# Substitutions in a minibinder against ribonuclease P protein

The target was the ribonuclease P protein component from Alphaproteobacteria.

Target sequence: MPARPPRLKQRREFQRVAAKGQRAARPGLVLQALPAPGQPLRVGFTTTKKLGNAVTRNRARRRLREAARLLLGDGRTAGFNLVLIGRDATATRDFETLLGDLRGALRQAGVSPAQRVAEPVR

Starting binder: MARLRSLEELKEFLEEIAAMNEMDLAEWGAEAAETGSEEERREFREFIRNLGRQYRRLERQERRAQ

In silico complex, binder last:
Amino acid sequence: MPARPPRLKQRREFQRVAAKGQRAARPGLVLQALPAPGQPLRVGFTTTKKLGNAVTRNRARRRLREAARLLLGDGRTAGFNLVLIGRDATATRDFETLLGDLRGALRQAGVSPAQRVAEPVR
Amino acid sequence: MARLRSLEELKEFLEEIAAMNEMDLAEWGAEAAETGSEEERREFREFIRNLGRQYRRLERQERRAQ
């Protein structure tokens, strides 16, 4: 049973991930990912202001939280601070397709369920 | 900092920053200057420098594509 990952809550945490992390943009979301070695996985959720009304933004956040729970909630991912950002399509995109977007974004940003440091160049 | 691929992507990134901070870059800089630690001010300055470098790179790139 996947659990909800711990949340990023403080604005400074979001700022640091944005400034120093990797960015992966997909039609259903933008992912920002910053390595946090030795720390548990933490996930923040937000939307851009132009996403529409509060109902649409809340729906987008709920769908992103559920996607994160399903893909990251098994405890096998750690050592990252992640921010998931809702886009125009996040609230209405087919949910399986949204999961695919997150899966692809995680791979692109170097975040995988079996968390491994990239091998050194030999 | 993420490597941005176009001026359009840079615009989108700045909108994401504004959404996360609930403030734009100028407001972020003022907050860091007034109430931020030295580490926070240093991080903001480095971030702005990195944005400037990417803007100049992308501007050159798009000029060549014309």

All structures and binding outcomes here were computed, and none was measured.

## Round 1: L4F/G52A

Binder loop residue L4 grazed target R23, while G52, in helix 3, had no steady contact. With L4F/G52A adopted, the target was predicted to be held more tightly, and this became the parent. F4 still only grazed R23 and A52 made no contact. Alanine may have steadied the helix, but neither substitution was tested alone.

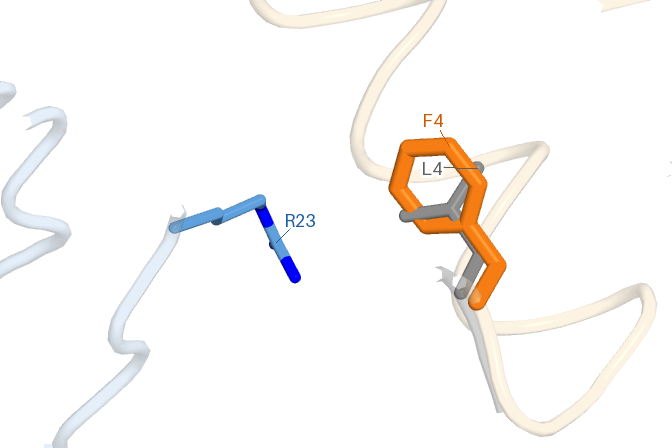
L4F beside target R23, with the old side chain gray, the new one orange and the target blue. These views use one predicted model apiece and draw its polar contacts as dashes; the description keeps to bonds found in a majority of the models.

## Round 2: N21L/A32V

Binder N21, in helix 1, packed on target Q15 and made a backbone hydrogen bond to target R11; A32, in helix 2, had no steady contact. N21L/A32V was expected to strengthen the complex greatly and was carried forward. L21 kept both interactions and added packing on target F14, while V32 stayed off the target. Leucine plausibly suited this aromatic neighbor, though its contribution was not isolated.

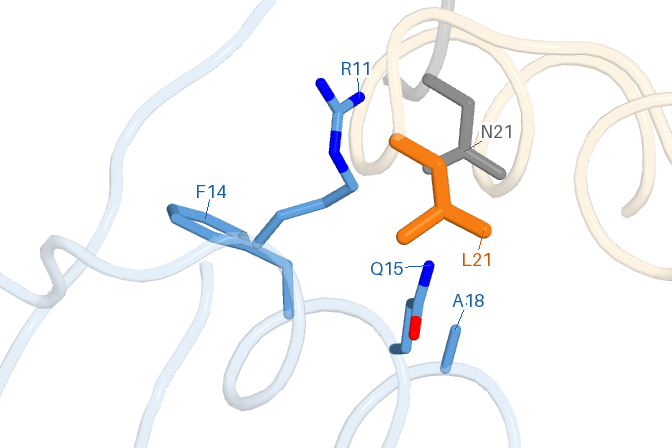
N21L with target R11, F14, Q15 and A18.

## Round 3: I17V

Binder I17, in helix 1, packed on target A18. The computed effect of I17V on binding was neutral, so the parent stayed. Valine reached the same alanine, suggesting that isoleucine's extra carbon was dispensable.

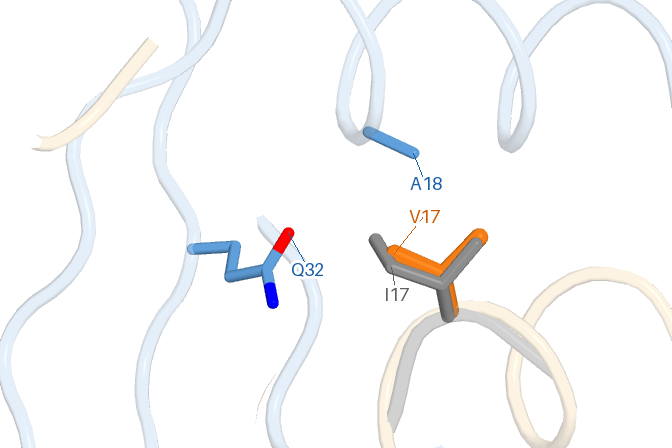
I17V with target A18 and Q32.

## Round 4: E34R

Binder E34, in helix 2, had no steady contact with the target. E34R gave a better predicted binder and became the parent. R34 made no contact either, so the interface did not explain the gain.

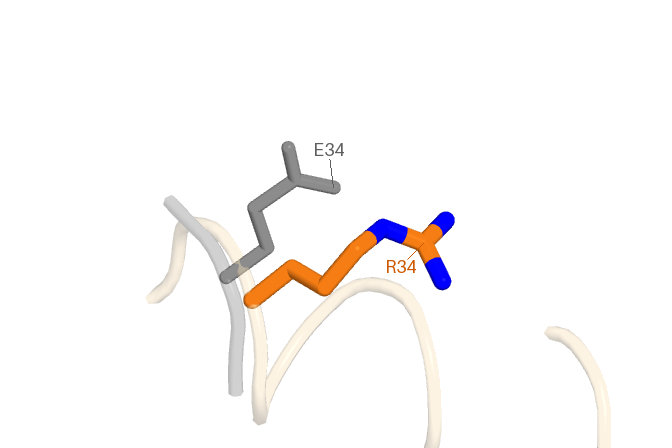
E34R, with no target residue close enough to draw.

## Round 5: F13W/E16W

In binder helix 1, F13 packed on target R23, while E16 formed a salt bridge with R23 and packed on target V30 and I85. Compared with the parent, F13W/E16W showed a large loss of predicted affinity and was dropped. Both tryptophans found packing and hydrogen bonds, W13 bonding to target Q32 and W16 to T46. However, the E16 salt bridge vanished, and binder M20 lost target V17 and A18. The bulky rings may have disturbed the helix's fit.

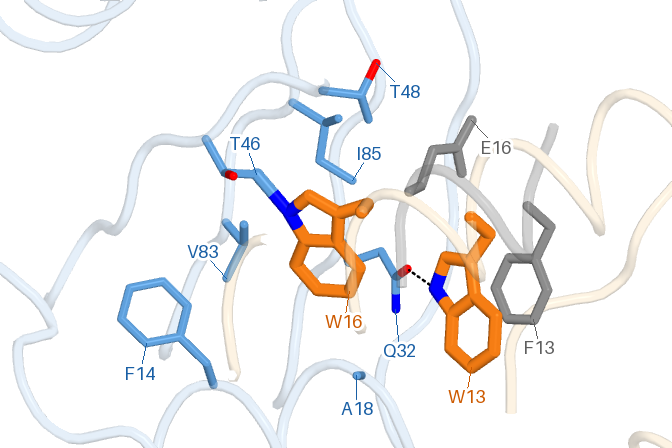
F13W/E16W with target F14, A18, Q32, T46, T48, V83 and I85.

## Round 6: F47V/Q61E

In binder helix 3, F47 packed on target A19, and Q61 had no steady contact. The F47V/Q61E binder was modelled as binding about as tightly as the parent, which was retained. V47 still packed on A19 and E61 touched nothing, so that contact apparently needed no aromatic ring.

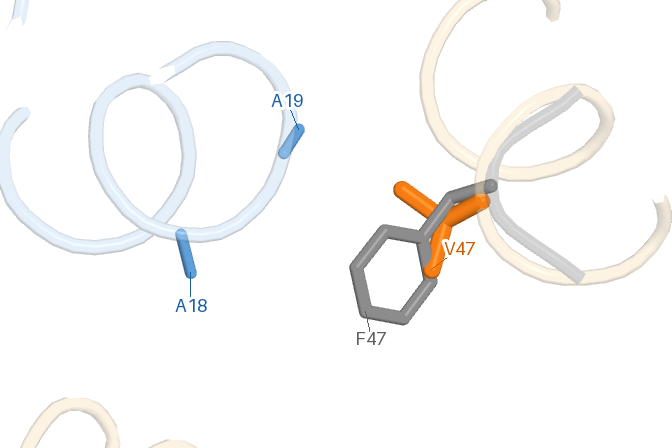
F47V with target A18 and A19.

## Round 7: I17V/A18G

Binder I17 rested on target A18, whereas the binder's own A18, in helix 1, had no steady contact. With I17V/A18G, the target was predicted to be held about equally tightly, and the parent stood. V17 kept the packing and G18 made none. This helix seemed to tolerate a glycine here.

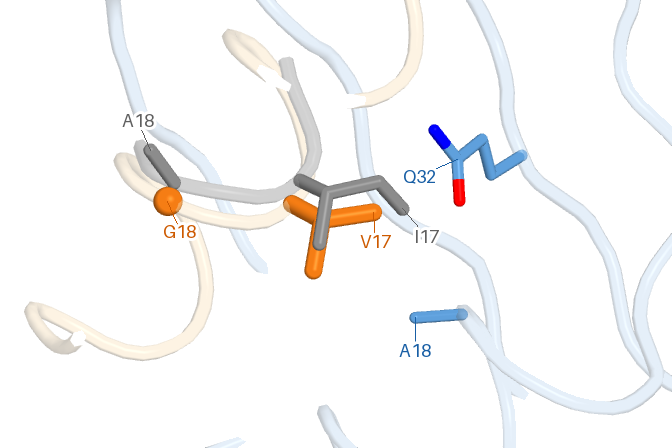
I17V/A18G with target A18 and Q32.

## Round 8: E15N/E40D

Binder E15, in helix 1, packed on and formed a salt bridge with target K50; E40, in helix 3, paired with target R12. E15N/E40D was expected to leave the complex's strength essentially unchanged and was not kept. N15 only brushed target T48 and K50, while D40 paired with target R16. The K50 bridge looked expendable, and the shorter acid had another arginine within reach.

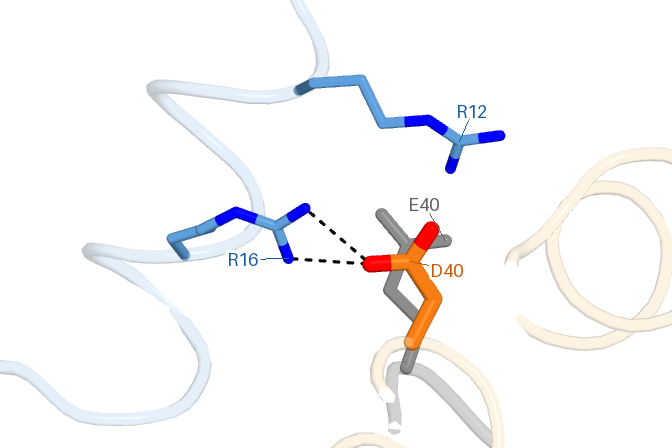
E40D with target R12 and R16.

## Round 9: E15R/E31K

Binder E15 paired with target K50, and E31, in helix 2, lightly touched target R11 and Q15. Judged against the parent, the computed effect of E15R/E31K was neutral, and the parent remained. The new positive charges sat near target K50 and R11, respectively. New backbone hydrogen bonds from the binder's N-terminus and an E12 salt bridge to target R23 may have offset any repulsion.

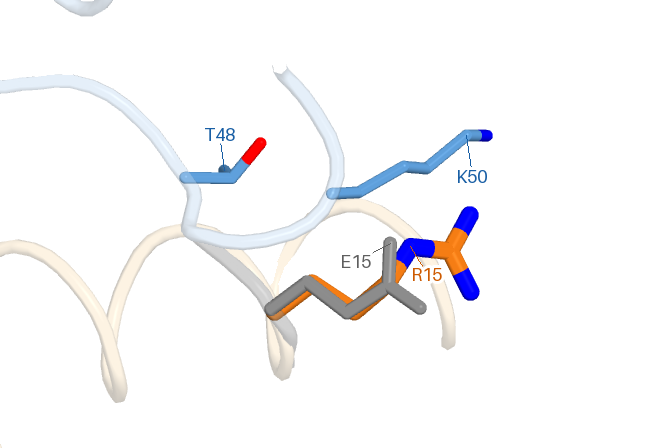
E15R with target T48 and K50.

## Round 10: K11R

Binder K11, in helix 1, lay near the like charge of target K50. K11R brought no appreciable change in predicted binding and was set aside. The arginine had no steady contact, suggesting that the original proximity had cost little.

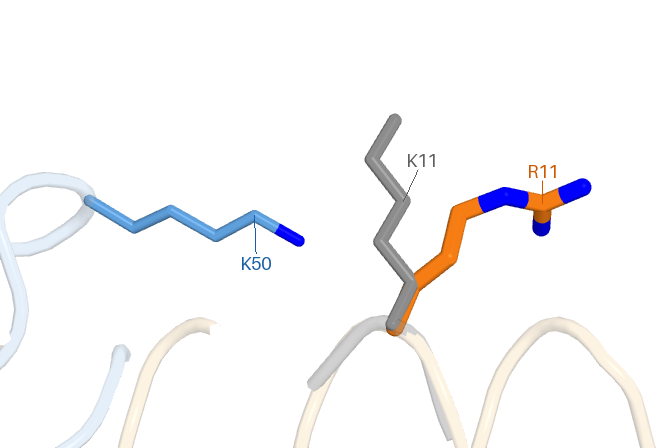
K11R with target K50.

## Round 11: E9D/F13L

Both binder positions, in helix 1, met target R23: E9 through a salt bridge and F13 through packing. Relative to the parent, E9D/F13L lost predicted affinity and was discarded. D9 made no steady contact, and L13 only skimmed target R23 and Q32. The smaller side chains probably lacked reach, although their effects could not be separated.

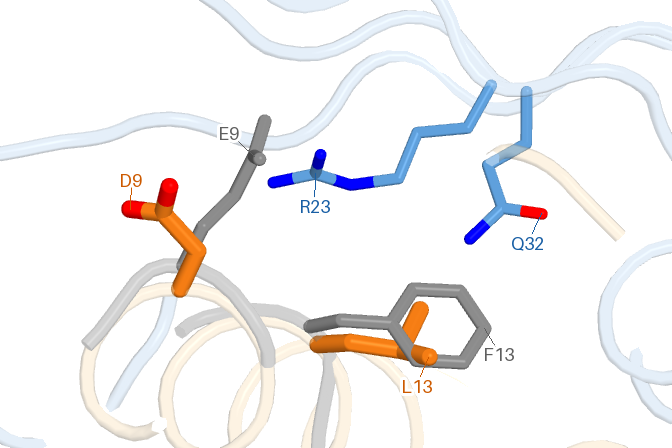
E9D/F13L with target R23 and Q32.

## Round 12: F4Y/E43R

Binder F4 by now packed on target R23, and E43, in helix 3, formed salt bridges with target R16 and K20. F4Y/E43R was modelled as a looser binder than the parent and was not adopted. Y4 scarcely met R23, while R43 packed on target R16, A19 and K20 without the salt bridges. Reversing the charge beside basic residues was a likely cause, though not an isolated one.

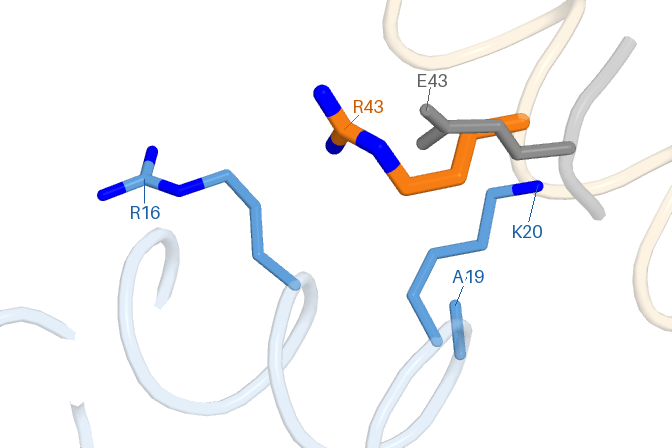
E43R with target R16, A19 and K20.

## Round 13: W28N

Binder W28, in helix 2, packed on target Q15, A18 and A19. With W28N, the target was predicted to be held far more weakly, so the parent stayed. The binder shifted position, leaving N28 with only glancing contacts around target R7, L8, K9, F14 and F45. The broad indole ring had probably helped seat the binder on the target helix, which a small polar amide could not do.

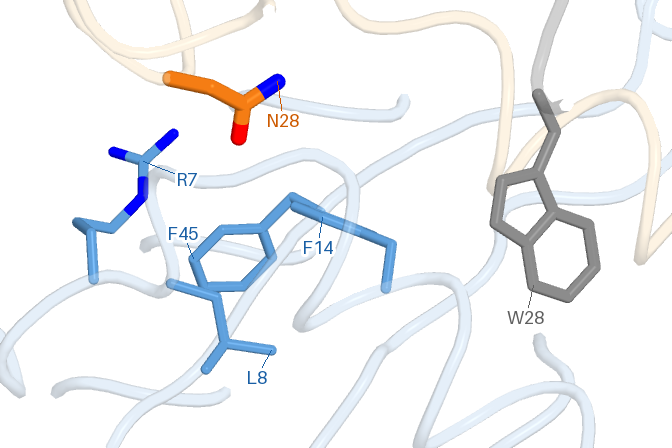
W28N, with the old binder laid onto the new pose, near target R7, L8, F14 and F45.

## Round 14: L25P

Binder L25, in helix 2, had no steady target contact. L25P was expected to weaken the complex and was dropped. P25 made no contact either, but binder L21 lost its packing on target A18. Proline lacks a backbone amide hydrogen and may have distorted the helix.

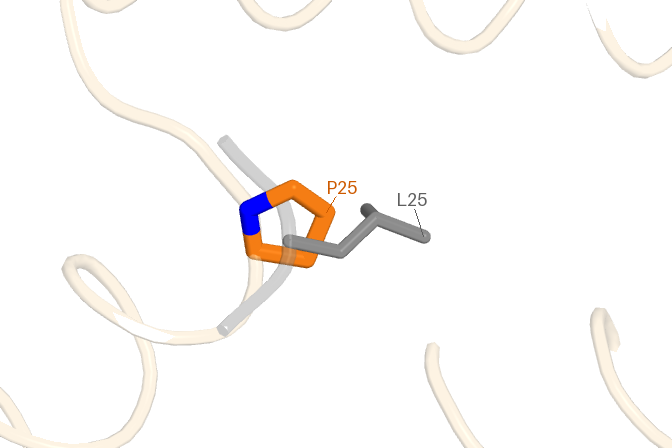
L25P, with no target residue close enough to draw.

## Round 15: I17V/F47V

Binder I17 and F47 packed on target A18 and A19, respectively. The computed effect of I17V/F47V was an improvement, and it became the parent. Both valines kept those contacts, binder F13 moved from target R23 to Q32, and binder E12 gained a salt bridge with R23. I17V alone and F47V with Q61E had been neutral. Trimming both may have let the binder settle better, but the contacts did not establish this.

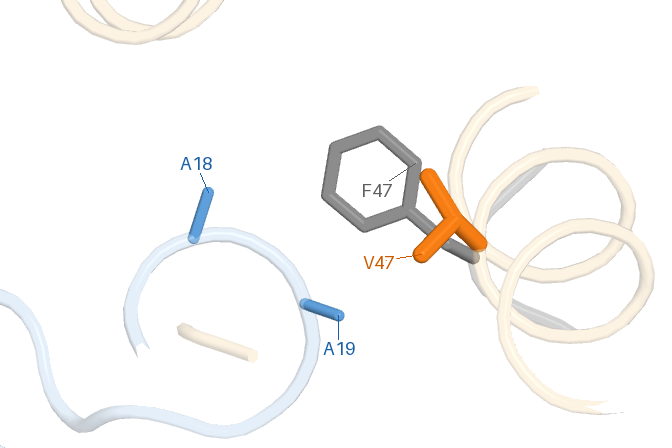
F47V with target A18 and A19.

## Round 16: A18G/L25P

Neither binder A18 nor L25 had a steady target contact. A18G/L25P gave a far worse predicted binder and was discarded. No reliable bound arrangement emerged, so contacts could not be assigned. Proline had already been unfavorable alone, and a flexible glycine in the preceding helix may have compounded the disruption.

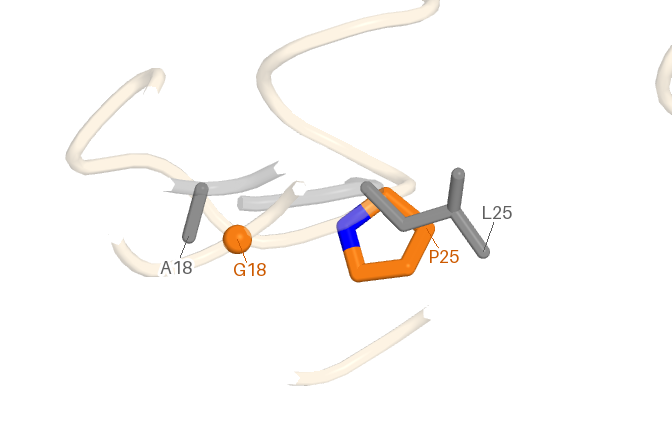
A18G/L25P, with no target residue close enough to draw.

## Round 17: E15L/E39R

Binder E15 paired with target K50, while E39, in helix 3, had no steady contact. Compared with the parent, E15L/E39R showed a loss of predicted affinity and was not kept. L15 packed on K50 without a salt bridge, and R39 lay against the like charge of target R16. Because earlier variants had tolerated losing the K50 bridge, repulsion at R39 seemed the likelier, though unproven, cause.

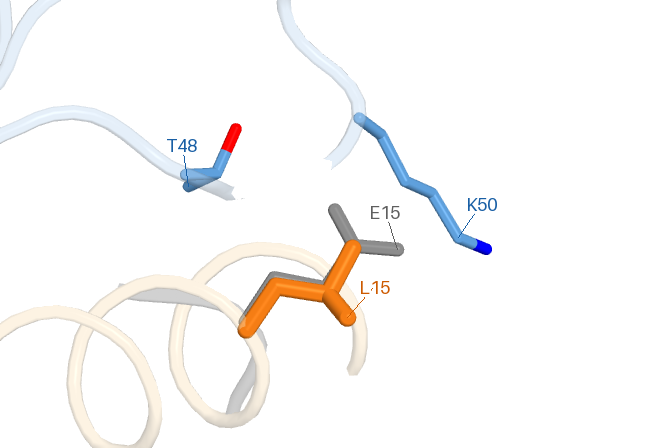
E15L with target T48 and K50.

## The resulting design

The best design came from round 15 and carried L4F/I17V/N21L/A32V/E34R/F47V/G52A. It was predicted to bind far better than the starting binder, with a confidently modelled interface.

Final binder: MARFRSLEELKEFLEEVAAMLEMDLAEWGAEVARTGSEEERREFREVIRNLARQYRRLERQERRAQ

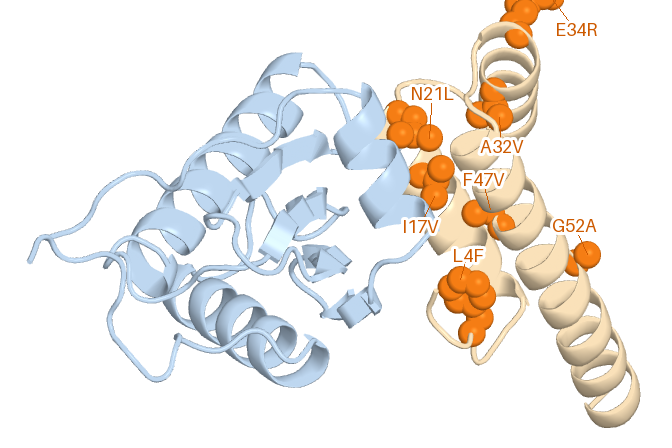
The final complex, with the target pale blue, the binder pale orange and side chains differing from the start as orange spheres.

## What this target wants

The predictions favored a nonpolar center flanked by acidic side chains. Binder M20 packed among target F14, V17, A18, Q32, V83 and I85, with L21 against F14 and Q15. The large aromatic W28 on target Q15 had the clearest individual support. Valines at binder positions 17 and 47 sufficed against target A18 and A19.

Around that center, the favored design placed E9, E12 and E16 against target R23, and E40 and E43 against the basic patch at target R16 and K20. It also kept F13 on target Q32. Binder position 15, opposite target K50, appeared more permissive.

The predictions disfavored asparagine at binder position 28 and proline at 25. From paired substitutions, they also argued against tryptophans at 13 and 16, shorter side chains at 9 and 13, and arginine at 39 or 43, facing target R16.